The starting design is a 69-residue minibinder, mostly helical, with a short strand near its C-terminus. It sits against an L,D-transpeptidase from Acidobacteriota, pairing that strand with a target strand while its third and fourth helices cover the neighbouring surface. Every structure and binding effect described here comes from computation, and none has been measured.

Target sequence: MPLAMSTTGAALQTSVPTTPSPKAPEFAKATVRWVLVSIPDRKLALFENGTVVRIYRVAVGKTSTPSPVGEFKIVNRVTNPTYYHKGQVIAAGKGNPVGTRWMGLSAKGYGIHGTNQPSSIGKAASTGCIRMGKQDLEELFALVDAGDIVQIRAEHDQQVASIFGGSVETETIAQVEGESSTGGGQ

Starting binder sequence: SREEFEAFLEEVRNSGDFELFMSYLERLMDSGDYSGARILIELFMELLPDDLDEVFDRFPNGIVMPSNQ

Predicted starting complex, target first:
Amino acid sequence: MPLAMSTTGAALQTSVPTTPSPKAPEFAKATVRWVLVSIPDRKLALFENGTVVRIYRVAVGKTSTPSPVGEFKIVNRVTNPTYYHKGQVIAAGKGNPVGTRWMGLSAKGYGIHGTNQPSSIGKAASTGCIRMGKQDLEELFALVDAGDIVQIRAEHDQQVASIFGGSVETETIAQVEGESSTGGGQ
Amino acid sequence: SREEFEAFLEEVRNSGDFELFMSYLERLMDSGDYSGARILIELFMELLPDDLDEVFDRFPNGIVMPSNQ
Repeated sequence: MPLAMSTTGAALQTSVPTTPSPKAPEFAKATVRWVLVSIPDRKLALFENGTVVRIYRVAVGKTSTPSPVGEFKIVNRVTNPTYYHKGQVIAAGKGNPVGTRWMGLSAKGYGIHGTNQPSSIGKAASTGCIRMGKQDLEELFALVDAGDIVQIRAEHDQQVASIFGGSVETETIAQVEGESSTGGGQ
Repeated sequence: SREEFEAFLEEVRNSGDFELFMSYLERLMDSGDYSGARILIELFMELLPDDLDEVFDRFPNGIVMPSNQ
């Protein structure tokens, strides 16, 4: 019986209906999650089902070693990593340059991870990976899964400004409103 | 096992085929076998220290593995 209002566990329906609701038709209702990183804003937004549910500050790549631009997927997830770099093995814990979590991207060699330099957050400071502060990172890590989409954008256009704020160049924007569904659309 | 990884690394050393090493390491990591991947990369660093650039130049941001798995 679906009555129901919307948030019920299940409720929904053509509301108004009297027929038995098709259970879970959409379960497909799998939560659709994706992540948007804005290089110019140095911020990351998590979307669930088309709605921004979190916004975080991040570090991005320096201009000389930029973050990759495009659409990627999370391909692996590591808790409390050991970090291997030429000549060094750095155990999990303090001083580890990738912090407490690593989420690797389908762009090889790049990931979203923590940092041992929290003052870099908000800056174009990395060699291309996306750095997060510890609490924000651990929250995001718990909310996403392998396979989730990560878009990394280089321009502060109308869509990005609508998410993170700030000015956008322009009035030509009127034409843009028609396509504002880009990120949420799938 | 360690012995299998040592034999593999000897093959890599003798052939110079570090693409083969990279492929195997990536397969272990992609399949979630981080215990194997950790043993392999640590043995590589121990046994082939003069060849570190062949691998780490492809990962300028480093490589990460779980600490306990």

Binder Ile63 and Met65 form backbone hydrogen bonds with target Tyr84 and Thr82, and binder Val64 rests against target Pro81, Val98 and Trp102. Just before the strand, binder Asn61 reaches target Tyr83, Gly109, Thr127 and Cys129. From the helices, binder Ile41, Glu42 and Phe56 gather around target Tyr84, while binder Asp53 and Asp57 form salt bridges with target Lys86. All substitutions are in the binder, and each design is compared with the best so far, the parent sequence.

What happens with R38W, which puts tryptophan in place of a third-helix arginine that only grazes target Tyr84?

Result: The substitution is expected to hurt badly, and the binder can no longer be placed with confidence. So light a contact does not explain the loss, though the bulky ring may crowd its neighbours.

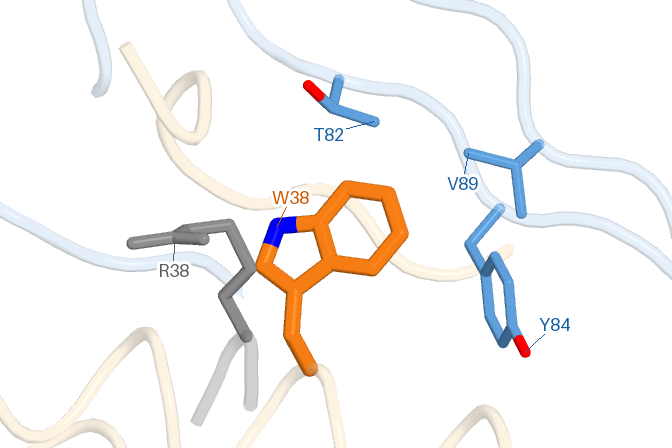
R38W is shown beside target Thr82, Tyr84 and Val89, with the old side chain gray, the new one orange and target residues blue. These views use one predicted model apiece and draw its polar contacts as dashes; the text goes by what most predictions agree on, which may be fewer bonds.

What about E42V/I63D/M65E? Binder Glu42 hydrogen-bonds to target Tyr84 and lies against it, Ile63 and Met65 make the strand pairing, and Met65 also touches that tyrosine.

Result: This design is far less likely to bind, by the model, and has no reliable pose. Acidic side chains may suit this largely nonpolar strand poorly, but no single substitution can be blamed.

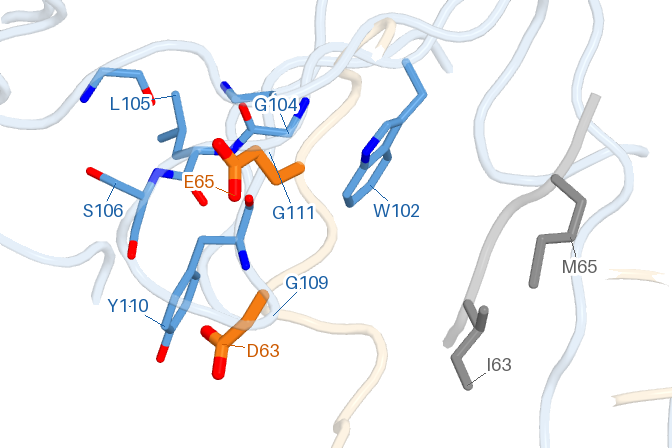
I63D/M65E is laid onto the earlier design's pose, with target Lys73, Val75, Trp102, Tyr110 and nearby residues.

How does I63S fare? The binder's isoleucine bonds to target Tyr84 through its backbone, which serine also has.

Result: It is a much poorer predicted binder, with no dependable placement. A likely reason is that isoleucine, branched and hydrophobic, favors the strand shape and helps hold it where the backbone can pair.

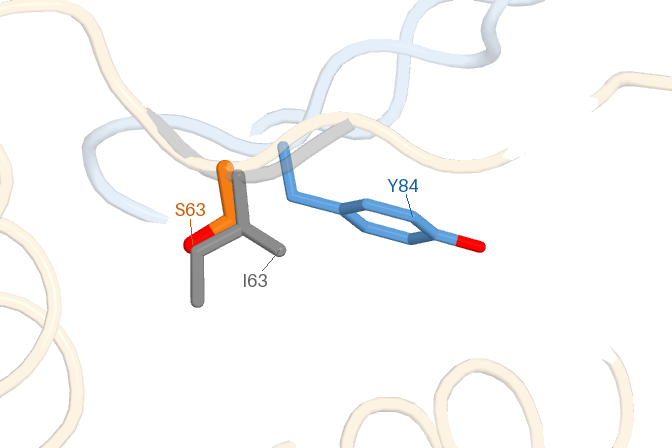
I63S is shown with target Tyr84.

What does L52V do, shortening a fourth-helix leucine that leans on target Lys86?

Result: It is expected to help, and this design becomes the parent sequence. Binder Val52 now meets target Gly87, binder Met45 gains contact with target Tyr84, and binder Asp53 loses its salt bridge to target Lys86. The smaller side chain may let the helices settle more snugly, outweighing an ion pair that water competes for.

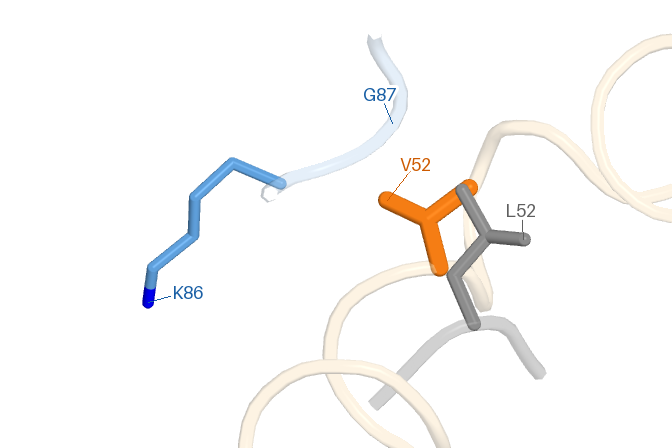
L52V is shown with target Lys86 and Gly87.

And M45I, in the third helix, where the methionine now touches target Tyr84, Gly87 and Val89?

Result: The design is a better predicted binder, and M45I is carried forward. Of those partners, binder Ile45 keeps only Gly87, while binder Glu42 gains contact with target Val89. Isoleucine is less flexible than methionine, so it may cost less to fix in place and leave its neighbour more room.

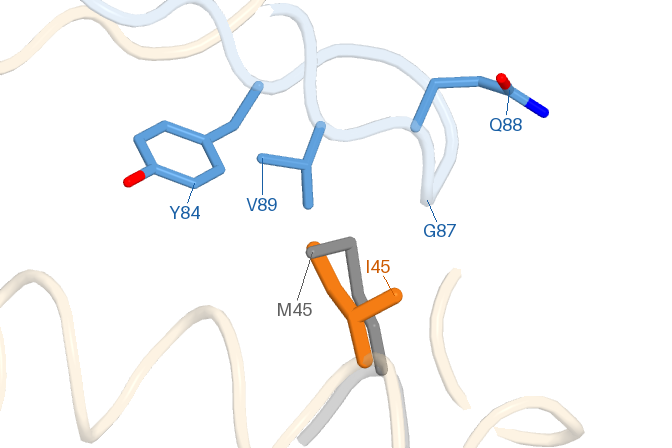
M45I is shown with target Tyr84, Gly87, Gln88 and Val89.

What should we expect of G62D/I63K/N68V? Binder Gly62, in the loop before the strand, brushes target Tyr83, Tyr84 and His85. Binder Ile63 pairs with target Tyr84, and Asn68 in the binder's tail has no lasting contact.

Result: The design is expected to be a far weaker binder, and its position on the target is uncertain. Losing Ile63 could be enough, as I63S suggests, although replacing glycine may also strain the loop.

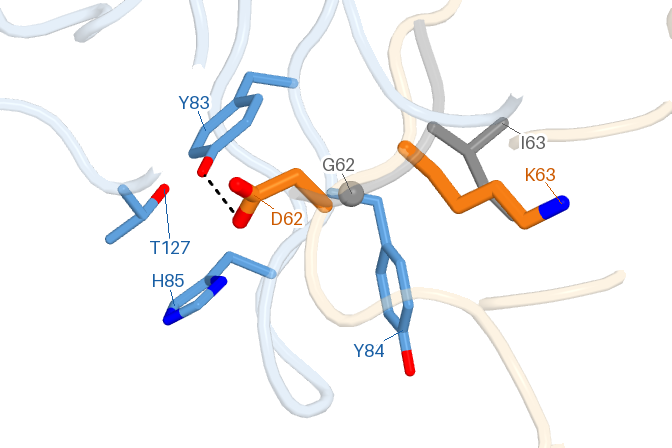
G62D/I63K is shown with target Tyr83, Tyr84, His85 and Thr127.

What does an extra carbon do in V64I, where the strand's valine sits against target Pro81, Tyr83, Val98 and Trp102?

Result: Predicted binding is about unchanged, and the parent sequence stays. Binder Ile64 touches the same target residues except Pro81, and binder Ile63 now rests on target Tyr84. This hydrophobic patch seems to accept either branched side chain.

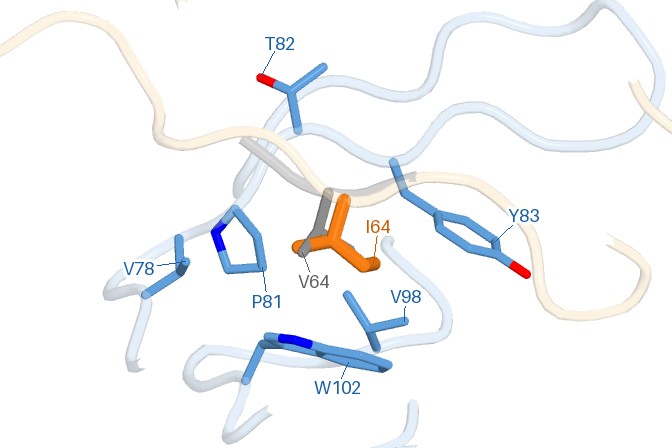
V64I is shown with target Val78, Pro81, Thr82, Tyr83, Val98 and Trp102.

What if it comes in company, as E26N/V64I/M65L/N68P? Binder Glu26, in the second helix, skims target Lys108, and binder Val64 sits on the hydrophobic patch. Binder Met65 pairs with target Thr82 and covers Tyr84, while binder Asn68 has no regular partner.

Result: This design is more likely to bind, by the model, and all four substitutions enter the parent sequence. Binder Leu65 keeps the methionine's contacts, Ile64 meets target Pro81, Tyr83 and Trp102, and binder Pro68 lightly touches target Thr82. Binder Asn26 makes no lasting contact. Elsewhere, binder Ile63 gains packing against target Tyr84, and binder Pro60 loses its backbone hydrogen bond to target His85. Leucine and proline may make this end of the binder less mobile, but their effects cannot be separated.

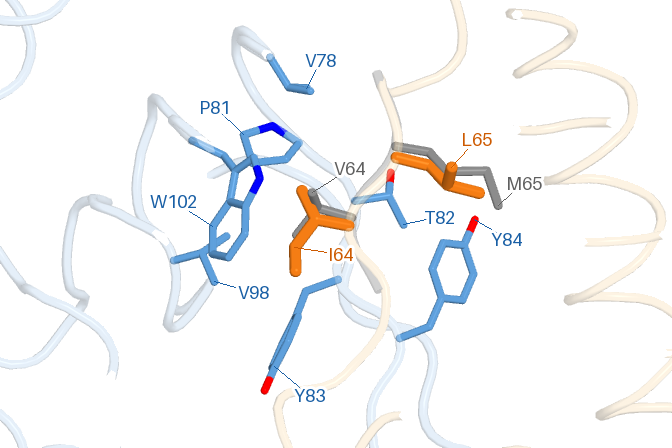
V64I/M65L is shown with target Val78, Pro81, Thr82, Tyr83, Tyr84, Val98 and Trp102.

How about L65Q, a polar amide replacing the leucine that pairs with target Thr82 and lies on Tyr84?

Result: The substitution is expected to hurt greatly. Binder Gln65 keeps those contacts, and binder Asn61 even adds packing against target Thr127, so the contacts do not explain it. Perhaps shielding an amide from water costs more than the tyrosine ring repays.

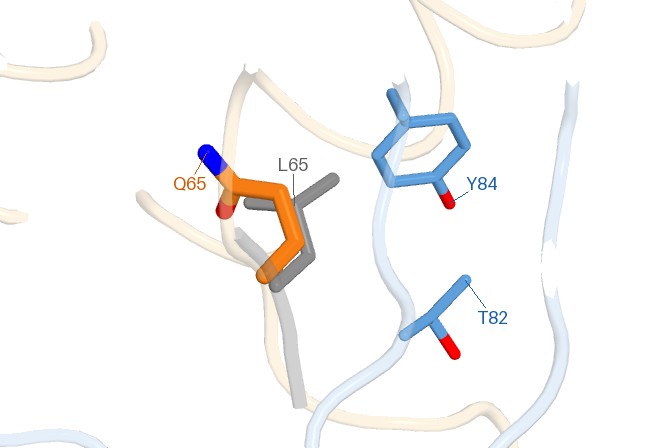
L65Q is shown with target Thr82 and Tyr84.

What comes of L28R, which adds a charge at a second-helix position with no persistent target contact?

Result: The design is about as likely to bind as the parent sequence, by the model, and is not kept. Binder Arg28 does not engage the target either, which probably explains the indifference.

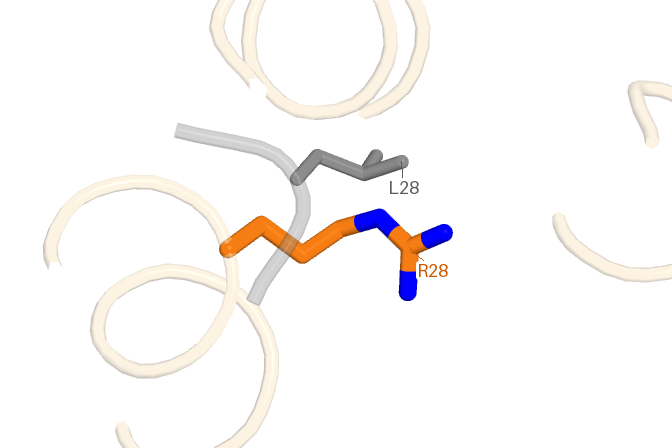
L28R is shown with no target residue close enough to draw.

What about L65Y, offering an aromatic ring where the binder's leucine meets target Thr82 and Tyr84?

Result: This is a far poorer predicted binder, with no trustworthy pose. Taken with L65Q, it suggests that the position needs a nonpolar side chain of moderate size.

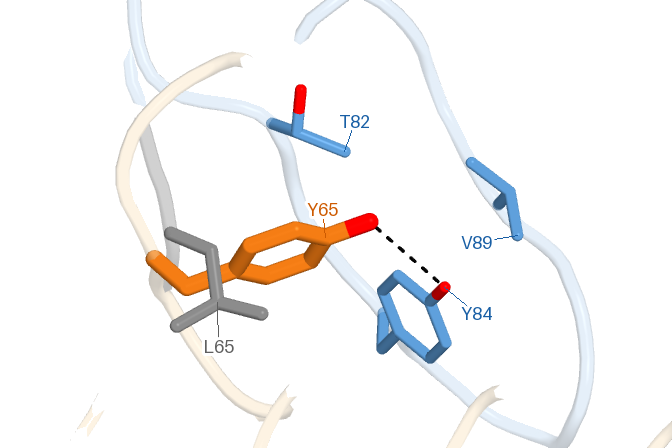
L65Y is shown with target Thr82, Tyr84 and Val89.

How does the third helix take I41W, which enlarges an isoleucine resting on target Tyr84?

Result: The design is expected to be a much weaker binder. Binder Trp41 still touches the tyrosine, and new contacts join binder Met29 to target Asn76 and binder Asp30 to target Val75 and Asn76. However, binder Glu42 loses its hydrogen bond and packing with target Tyr84, and binder Ile45 leaves target Gly87. The large ring probably tilts the helices out of their seat.

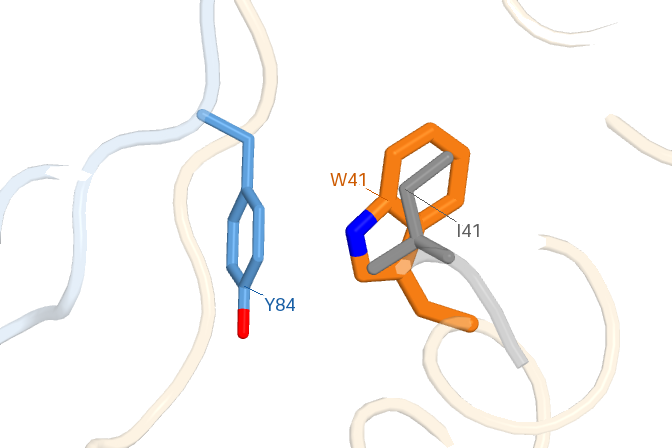
I41W is shown with target Tyr84.

What follows from F56R, given that this fourth-helix phenylalanine spans target Tyr84, His85, Lys86 and Gly87?

Result: By the model, the design is much less likely to bind, and no convincing pose emerges. Arginine presumably cannot replace the broad nonpolar face, and it brings positive charge near target Lys86.

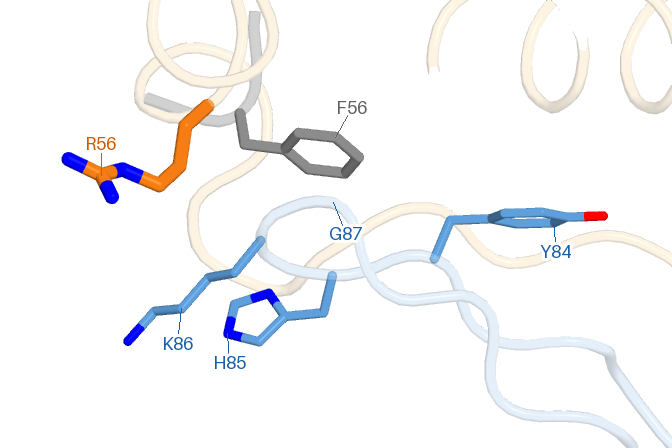
F56R is shown with target Tyr84, His85, Lys86 and Gly87.

And I41L/F56E/N61Y/I64E? Binder Ile41 and Phe56 flank target Tyr84, binder Asn61 hydrogen-bonds to target Tyr83, Gly109 and Thr127, and binder Ile64 covers the patch at target Trp102.

Result: Together they are expected to hurt severely, leaving the binder without a clear placement. Charges at hydrophobic positions and loss of the asparagine's side-chain hydrogen bonds are both plausible causes.

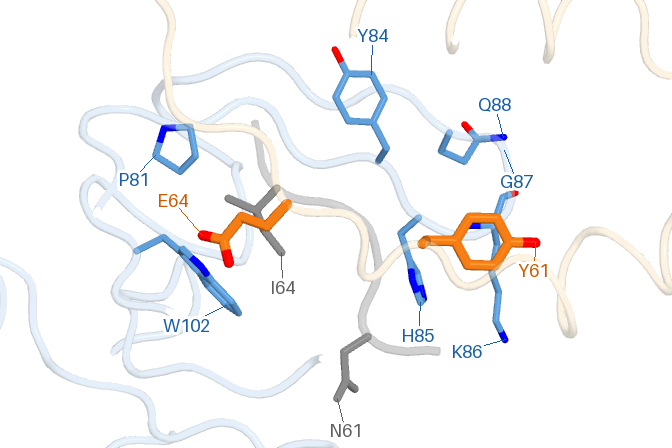
N61Y/I64E is laid onto the earlier design's pose, with target Pro81, Tyr84 through Gln88, and Trp102.

What does E42L do, exchanging for leucine a glutamate that hydrogen-bonds to target Tyr84 and presses against both it and Val89?

Result: It gives a poorer predicted binder, so the parent sequence stands. Binder Leu42 only grazes those two residues. Leucine cannot accept a hydrogen bond through its side chain, and that bond probably helps hold this contact together.

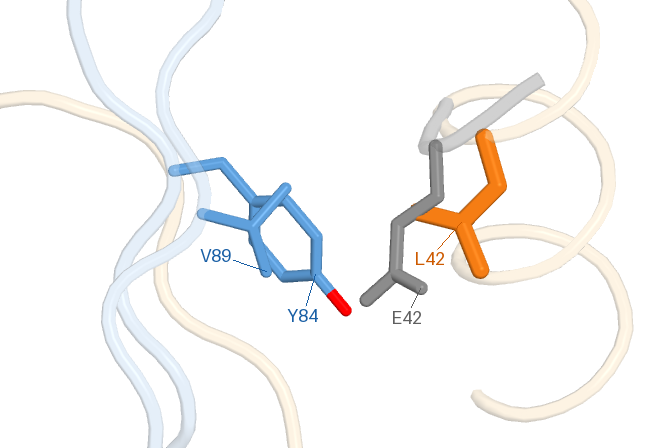
E42L is shown with target Tyr84 and Val89.

What of N14E/M22V/R58H, in the first, second and fourth helices, where none of the old residues holds a contact with the target?

Result: The design is expected to be a stronger binder and becomes the parent sequence. The new residues make no lasting target contact either, so the interface offers no explanation. A more negative charge or altered packing within the binder might contribute, but no one substitution can take the credit.

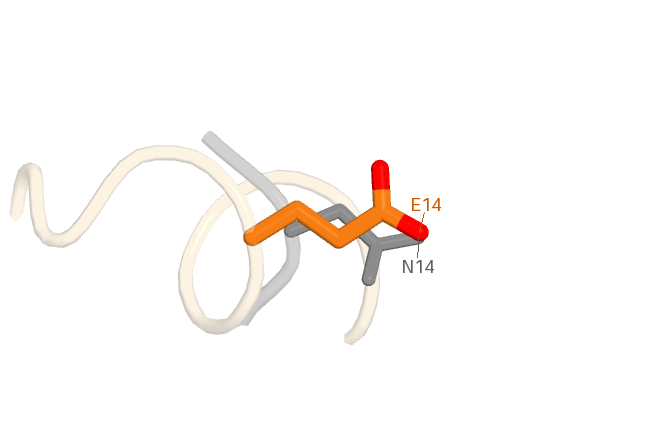
N14E is shown with no target residue near enough to draw.

How does F56Y/I64L/P66K fare? Binder Phe56 lies along target Tyr84 through Gly87, binder Ile64 meets target Pro81, Tyr83 and Trp102, and binder Pro66 rests on target Val78.

Result: It is a far poorer predicted binder and cannot be placed reliably. The added hydroxyl, the shifted branch point or the loss of proline's rigid ring could each disturb the fit.

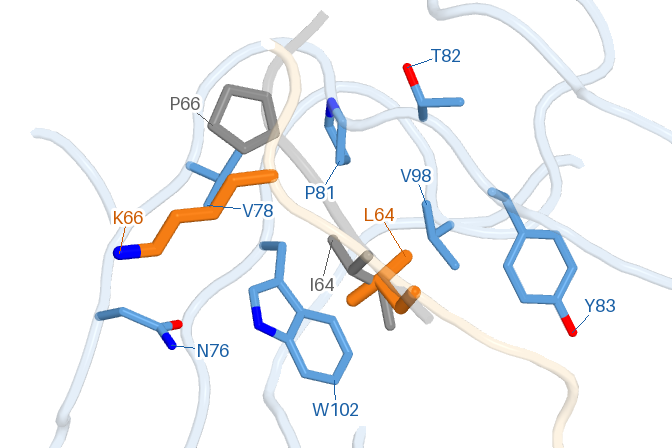
I64L/P66K is shown with target Asn76, Val78, Pro81, Thr82, Tyr83, Val98 and Trp102.

The best design overall carries N14E/M22V/E26N/M45I/L52V/R58H/V64I/M65L/N68P. It is a far better predicted binder than the starting design, and its interface is modelled with confidence.

Final binder sequence: SREEFEAFLEEVRESGDFELFVSYLNRLMDSGDYSGARILIELFIELLPDDVDEVFDHFPNGIILPSPQ

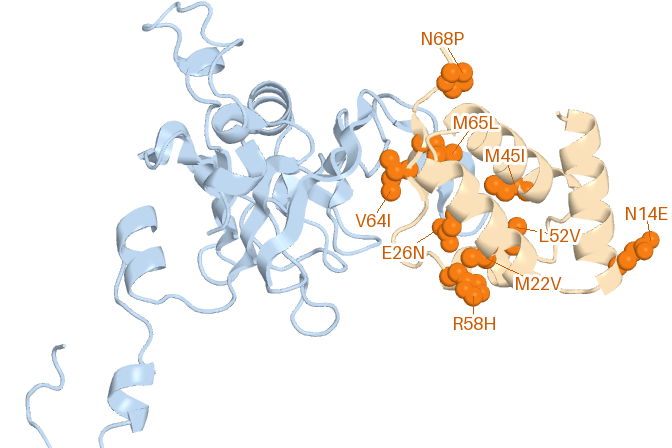
The final complex is shown with the target pale blue, the binder pale orange and side chains that differ from the start as orange spheres.

So what does this target want? The predictions favor a binder strand that pairs with target Thr82 and Tyr84 and carries isoleucine at 63, valine or isoleucine at 64, and leucine or methionine at 65. Around target Tyr84, they favor the binder's compact Ile41, hydrogen-bonding Glu42 and aromatic Phe56, with branched Ile45 and Val52 against target Gly87. The best design also keeps binder Asn61 bonded to target Gly109 and Thr127, binder Pro66 on target Val78, and binder Ser67 bonded to target Asn80 and Thr82, though none of these is tested alone.

The predictions argue against polar or charged side chains at binder positions 56, 63 and 65, large rings at 38, 41 and 65, and giving up the hydrogen bond at 42. They favor keeping the strand pairing intact and surrounding target Tyr84 with closely fitting, mostly nonpolar side chains.